Interviewer: A phenylalanine on a helix, flanked by acidic residues and a loop arginine, marks this site on RelE, an addiction module toxin from an Alphaproteobacteria bacterium. The binder is a nanobody, and both chains are numbered sequentially.

Target: MFTVVENPYFIKKASKILTDEQRIELIDFISVNYNRGDTISGSGGVKKLRFAHQTGKGKSGASRVIYLVLDQKGCVHLIDIFEKNTKENLSDADKNAMKKLTEILKK

Starting nanobody: QVQLQESGGGLVQPGGSLRLSCAASGSIFSIINMGWYRQAPGKQRELVAAIQDDGSTDYADSVKGRFTISRDNAKNTVYLQMNSLKPEDTAVYYCTAVIGPDYRLYWGQGTQVTVSS

A model of the two together, with the target as the first chain:
Amino acid sequence: MFTVVENPYFIKKASKILTDEQRIELIDFISVNYNRGDTISGSGGVKKLRFAHQTGKGKSGASRVIYLVLDQKGCVHLIDIFEKNTKENLSDADKNAMKKLTEILKK
Amino acid sequence: QVQLQESGGGLVQPGGSLRLSCAASGSIFSIINMGWYRQAPGKQRELVAAIQDDGSTDYADSVKGRFTISRDNAKNTVYLQMNSLKPEDTAVYYCTAVIGPDYRLYWGQGTQVTVSS
């Protein structure tokens, strides 16, 4: 299992979408399933994965989880989360911000 | 959808062994992995073991070397062999399955394991 690190921005976003139990389920799911996500083009290797959960604090029973796998460190950084119906497309600005973040995290 | 039926729980003395089984039915060809969680009274639920569709396995540090997850694809069943049981392994054990492509998590009803002298 990889160690899962919740980045501060992810914690803020997830607190509005997931219950504490659902957040723990997501962390445990990612710790073994981190290689299932799709790589986001232009992001520096950030992955996205759709995780279906029951409706928590938000409107939807599914979320898109944004994360980076650091194989050499044996860890996964949870970067961001969106409800299924709130943000379908990532902007070029979003992808550039992710790429800058990956450069910091890989060091 | 997917239905999960656990069996094999019970009361056992410290140092003993149990084998849990979980039979899956329904939309079983969509399952990408299966696993076991446990929850002791007053504690958070924790992942114990998982087995992927390619046969690779993962274990919590607390059970490595004592527990073994395996799968019988012909029976659509996963097993958890639990050896060298300790009182701290006392919990309700839940079978889980992950369904793609939206990675939905399904849960069994749970089976009680009690390790006590």

How do they fit together?

Designer: Every structure and every effect on binding here is a model's prediction, not a measurement. That phenylalanine is the target's Phe29, and the nanobody's CDR3 covers it and reaches the strand carrying Arg50 and Ala52. CDR1 and CDR2 meet the target's Val32, Asn33 and Arg36, while the framework lies against its acidic Glu21, Glu25 and Asp28. Each step is compared with the baseline, the best design so far.

Interviewer: What does the mutation Y103E do in CDR3?

Designer: Predicted affinity falls. The binder's Tyr103 rests against the target's Phe29, Arg36 and Leu49 and hydrogen-bonds to the Arg36 backbone. With glutamate, the model cannot place the nanobody reliably. A charged group is probably a poor substitute for a ring on this largely nonpolar patch, even with an arginine nearby.

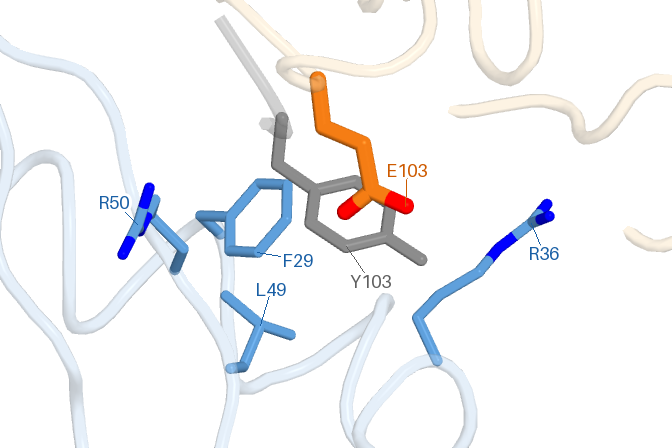
Y103E overlaid on the baseline pose near Phe29, Arg36 and Leu49, with the old side chain gray, the new one orange and target residues blue. Dashes in these pictures mark polar contacts in a single prediction; the text goes by what most predictions agree on, which may be fewer bonds.

Interviewer: And I32D, D58Y and Y103Q together?

Designer: They come out behind in the prediction, with no dependable binding geometry. In the baseline, the binder's Ile32 in CDR1 leans on the target's Arg36 and bonds to it through its own backbone. Asp58 in CDR2 bonds to the backbone of the target's Met1 and touches Val32. Both change along with the Tyr103 ring, so the blame cannot be divided.

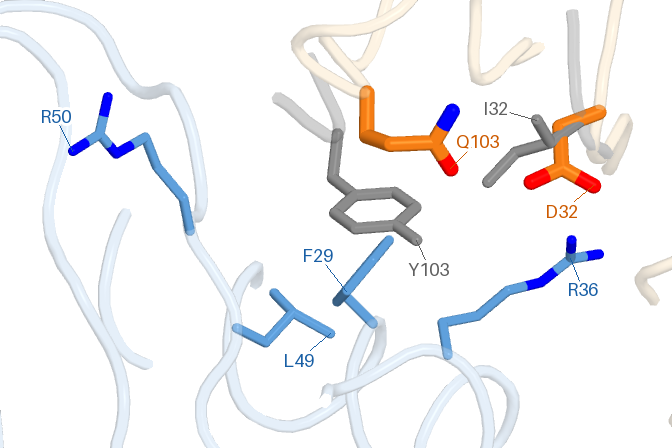
Y103Q and I32D overlaid on the baseline pose, with the target's Phe29, Arg36 and Leu49.

Interviewer: What about Y59L, in CDR2?

Designer: Predicted affinity stays about level. The binder's Tyr59 only grazes the target's Met1, and leucine does the same. The ring seems to offer the interface little, but nothing is gained by replacing it, so the baseline stands.

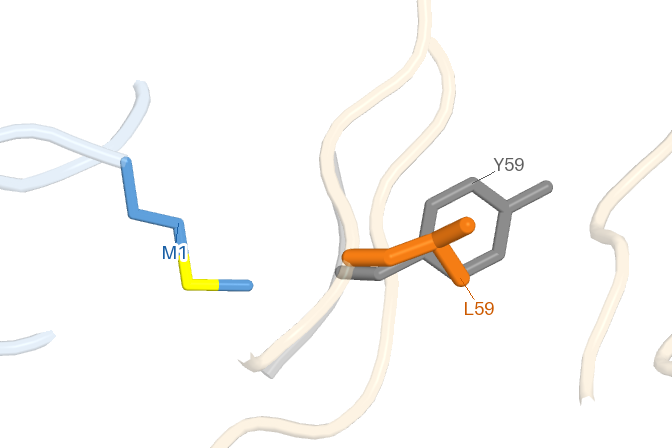
Y59L beside the target's Met1.

Interviewer: The next step combines D58M, V98I and Y103G.

Designer: That variant comes out behind in the prediction. Methionine gives up the polar group with which Asp58 meets the target's Met1 backbone. Isoleucine adds bulk where Val98, in CDR3, already touches the target's Phe29, and glycine removes the side chain at 103 altogether. Any of these could explain why the model no longer settles on a complex.

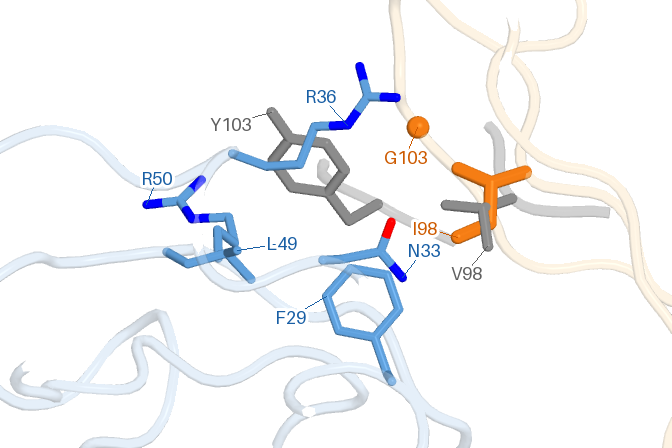
Y103G and V98I overlaid on the baseline pose, with the target's Phe29, Arg36 and Leu49.

Interviewer: How does Y59I fare?

Designer: Predicted affinity falls, and the docking becomes uncertain. Tyr59's faint contact with the target's Met1 doesn't explain that, since leucine is tolerated. Isoleucine branches closer to the backbone and might disturb the nanobody's local shape, but that is a guess.

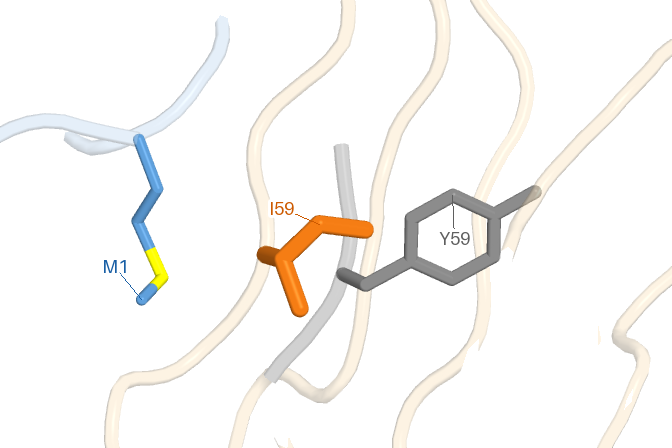
Y59I beside the target's Met1.

Interviewer: Suppose N33A, D58S and Y103F go in together.

Designer: The trio comes out behind in the prediction. The binder's Asn33, in CDR1, hydrogen-bonds to the target's own Asn33, which an alanine side chain cannot do. Serine shortens the reach toward the target's Met1, and phenylalanine keeps the ring at 103 but loses its hydroxyl. No reliable arrangement emerges, and we can't tell whether phenylalanine alone would be tolerated.

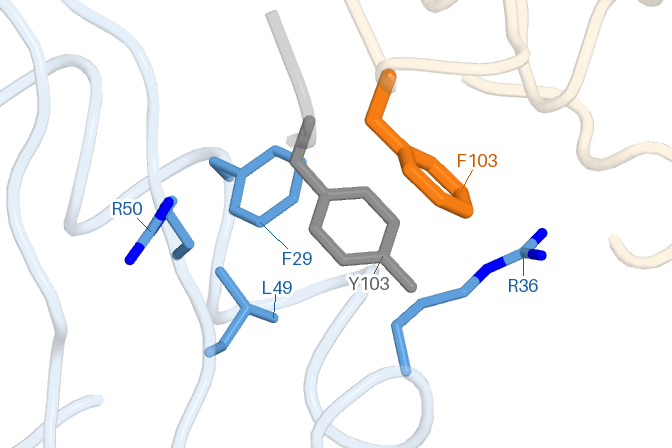
Y103F overlaid on the baseline pose, with the target's Phe29, Arg36 and Leu49.

Interviewer: What happens with R104Y in CDR3?

Designer: Predicted affinity drops. The binder's Arg104 lies against Ala52 on the target's strand. Tyrosine replaces a flexible, charged chain with a rigid ring, which may fit less easily there, though the modelled complex is too uncertain to show new contacts.

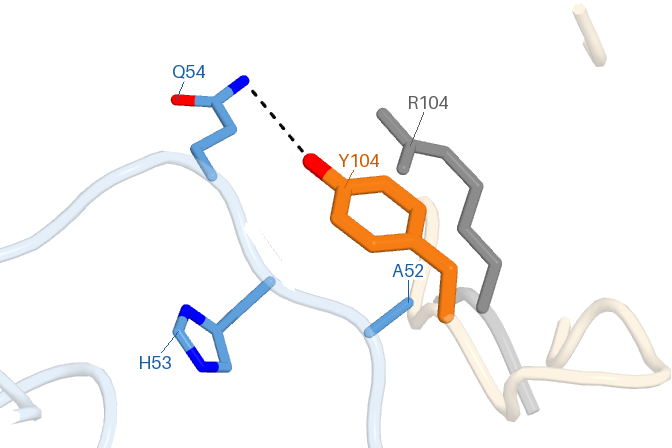
R104Y with the target's Ala52, His53 and Gln54.

Interviewer: And R104L?

Designer: Leucine also comes out behind in the prediction, again without a trustworthy placement. It could in principle cover the target's Ala52, so ring bulk is not the whole story. Arginine's length or charge may matter more than that small contact suggests.

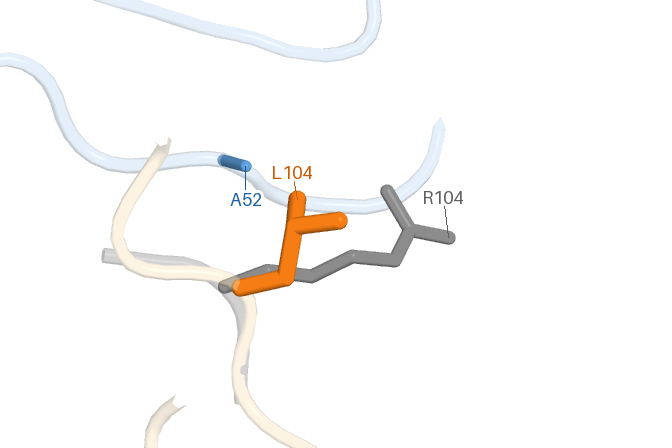
R104L overlaid on the baseline pose beside the target's Ala52.

Interviewer: What does D53N do in CDR2?

Designer: Predicted affinity falls. The binder's Asp53 forms a salt bridge with the target's Arg36, whereas the asparagine variant finds no convincing fit. Asparagine is nearly the same size and shape but neutral, so the negative charge is very likely what counts.

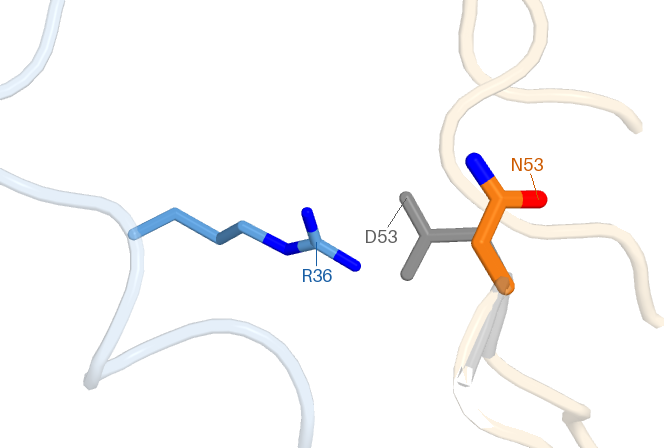
D53N overlaid on the baseline pose beside the target's Arg36.

Interviewer: Now take I32L, N33D and D102K.

Designer: Together they come out behind in the prediction, and the binding mode is unresolved. Asp102, in CDR3, sits against the target's Arg50 and makes a backbone-to-backbone hydrogen bond with Ala52. Lysine would bring a positive charge near that arginine. Repulsion is plausible, but the CDR1 mutations also alter the residues facing the target's Arg36 and Asn33.

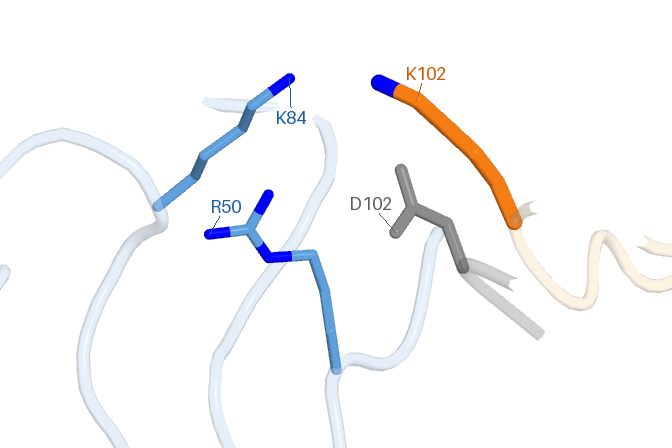
D102K overlaid on the baseline pose, with the target's Arg50 and Lys84.

Interviewer: What about R104F?

Designer: Predicted affinity falls here too, and the model is unsure where the nanobody sits. Tyrosine, leucine and phenylalanine all lack arginine's charge and flexible reach. I infer that this spot beside the target's Ala52 wants more than a hydrophobic surface. The starting design remains the baseline.

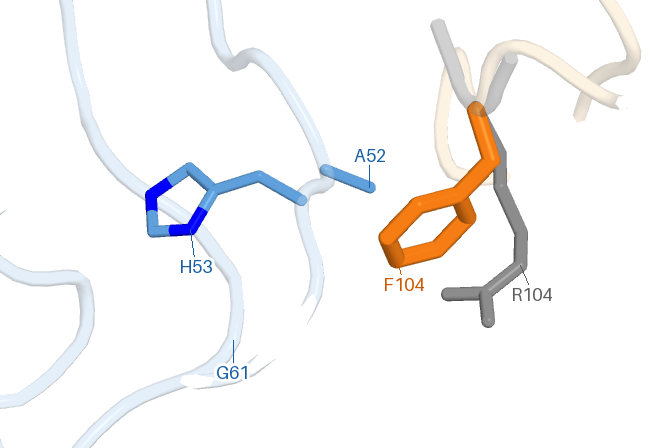
R104F overlaid on the baseline pose, with the target's Ala52, His53 and Gly61.

Interviewer: How does Q52K, in CDR2, compare?

Designer: It comes out ahead in the prediction and becomes the baseline. The binder's Gln52 hydrogen-bonds to the target's Asn33, Arg36 and Val32 backbone. Lysine keeps only the Val32 bond, but also rests against that valine. Elsewhere, the binder's Ala50 now meets Val32 and its Leu105 meets the target's Glu25. A snugger overall seating seems to outweigh the lost hydrogen bonds.

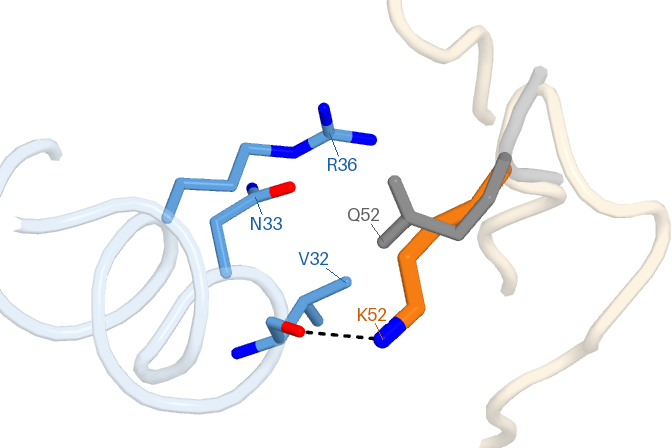
Q52K with the target's Val32, Asn33 and Arg36.

Interviewer: From there, what does K52M do?

Designer: Predicted affinity falls sharply, leaving no credible complex. Methionine is long and flexible like lysine and could still touch the target's Val32, but it cannot donate a hydrogen bond to that residue's backbone. Glutamine and lysine both can, which suggests this position needs a donor. Lys52 stays.

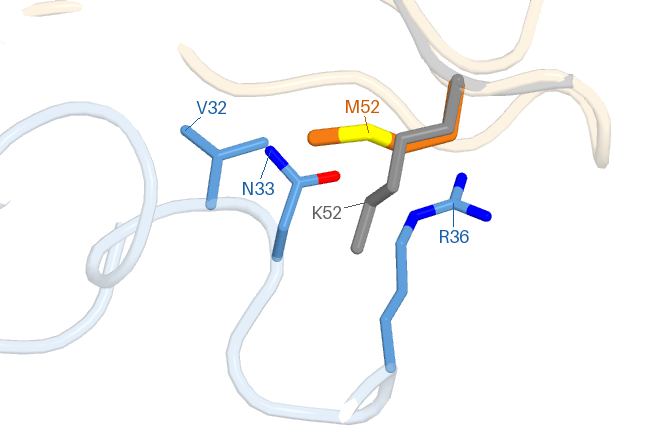
K52M overlaid on the baseline pose, with the target's Val32, Asn33 and Arg36.

Interviewer: And N33Q in CDR1?

Designer: It comes out far ahead in the prediction, so Gln33 joins Lys52 in the baseline. The binder's side chain hydrogen-bonds to the target's Asn33 both before and after, so the contacts alone don't account for so large a gain. Glutamine's extra methylene may let the same amide reach its partner at a better distance or angle.

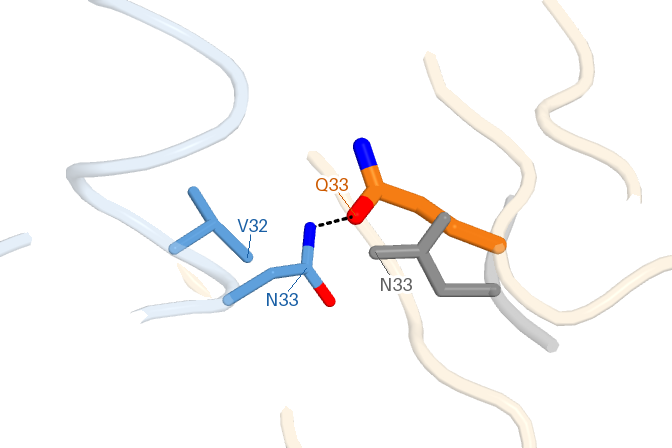
N33Q with the target's Val32 and Asn33.

Interviewer: This step brings I32L, K52I and R104G.

Designer: Predicted affinity drops steeply, and the nanobody has no well-defined position. Leucine reshapes the contact with the target's Arg36, isoleucine cannot make lysine's bond to the Val32 backbone, and glycine removes the side chain lying on Ala52. The result agrees with the single mutations at 52 and 104, but isolates none of these changes.

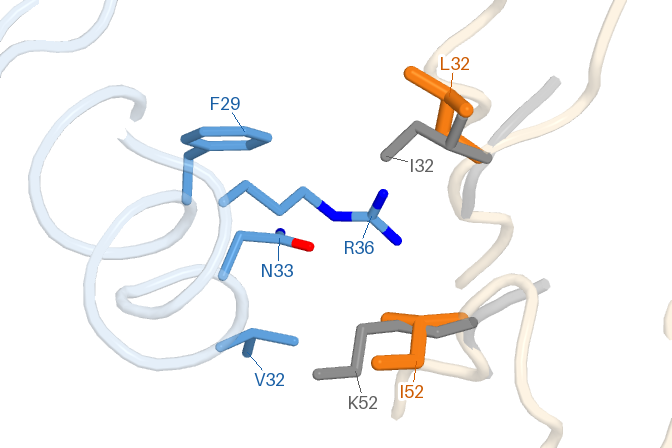
K52I and I32L overlaid on the baseline pose, with the target's Val32, Asn33 and Arg36.

Interviewer: What about D58L by itself?

Designer: It comes out behind in the prediction. Leucine still touches the target's Met1 and Val32, but aspartate's hydrogen bond to the Met1 backbone is gone. The framework's Leu47 also loses its contact with Met1. The start of the target's chain apparently favors a polar partner, even amid nonpolar side chains, so Asp58 is kept.

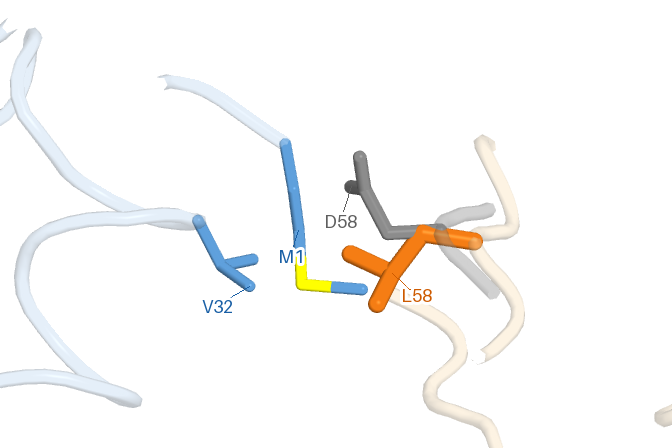
D58L with the target's Met1 and Val32.

Interviewer: And I32V with P101E and L105F?

Designer: Predicted affinity rises, and all three are carried forward. Valine keeps isoleucine's contact with the target's Arg36. In CDR3, Pro101 has no steady partner, and glutamate only brushes the target's Arg50. Leu105 touches just Glu25, whereas phenylalanine also reaches the target's Phe29 and Phe51. The binder's Arg104 gains a hydrogen bond to the target's Ser60, and the framework's Trp107 gains one to Glu25. The new aromatic cluster is an appealing explanation, but no variant separates it from the other mutations.

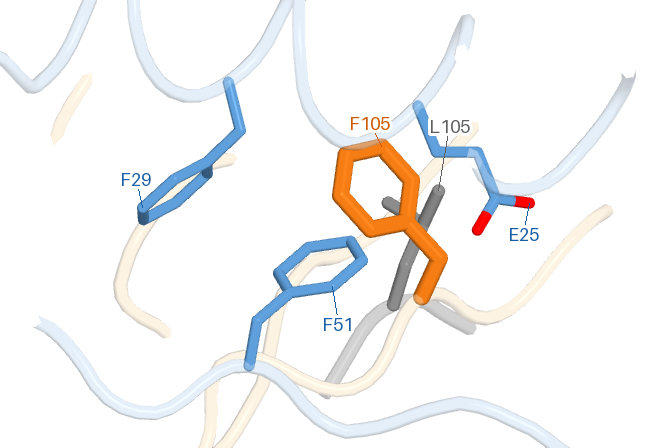
L105F with the target's Glu25, Phe29 and Phe51.

Interviewer: Which design is best overall?

Designer: That one, carrying I32V, N33Q, Q52K, P101E and L105F. It comes out far ahead of the start in the prediction, and its interface is modelled with confidence.

Final nanobody: QVQLQESGGGLVQPGGSLRLSCAASGSIFSIVQMGWYRQAPGKQRELVAAIKDDGSTDYADSVKGRFTISRDNAKNTVYLQMNSLKPEDTAVYYCTAVIGEDYRFYWGQGTQVTVSS

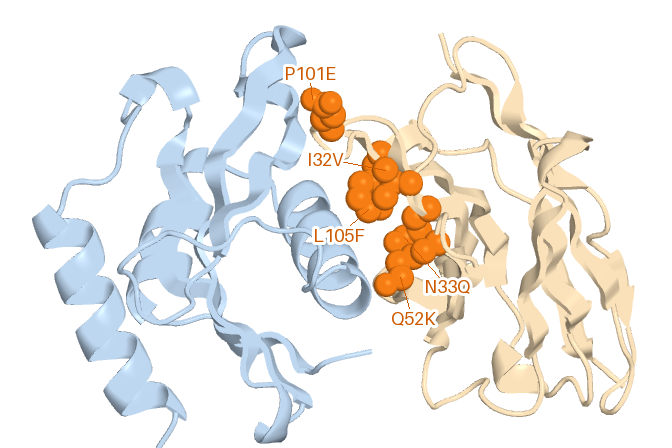
The whole final complex, with the target pale blue, the binder pale orange and the side chains that differ from the start as orange spheres.

Interviewer: So what does this target want from a binder?

Designer: The predictions favor nonpolar cover for the target's Phe29, supplied by the binder's Val98, Tyr103 and Phe105, with Phe105 extending to Phe51. Around that center they favor well-placed polar groups. Lys52 offers a donor to the target's Val32 backbone, Gln33 an amide to its Asn33, Asp53 a negative charge to Arg36, and Asp58 a partner to the Met1 backbone.

Along the target's strand, the best design keeps Asp102 against Arg50 and Ala52, and Arg104 reaching Ser60. The framework's Tyr37 and Trp107 hydrogen-bond to the target's Asp28 and Glu25, though neither is varied here.

The predictions disfavor glutamate at 103, neutralizing 53, isoleucine at 59, and hydrophobic replacements at 52, 58 or 104. At those last three positions, a side chain that packs against the target seems to need its polar tip as well.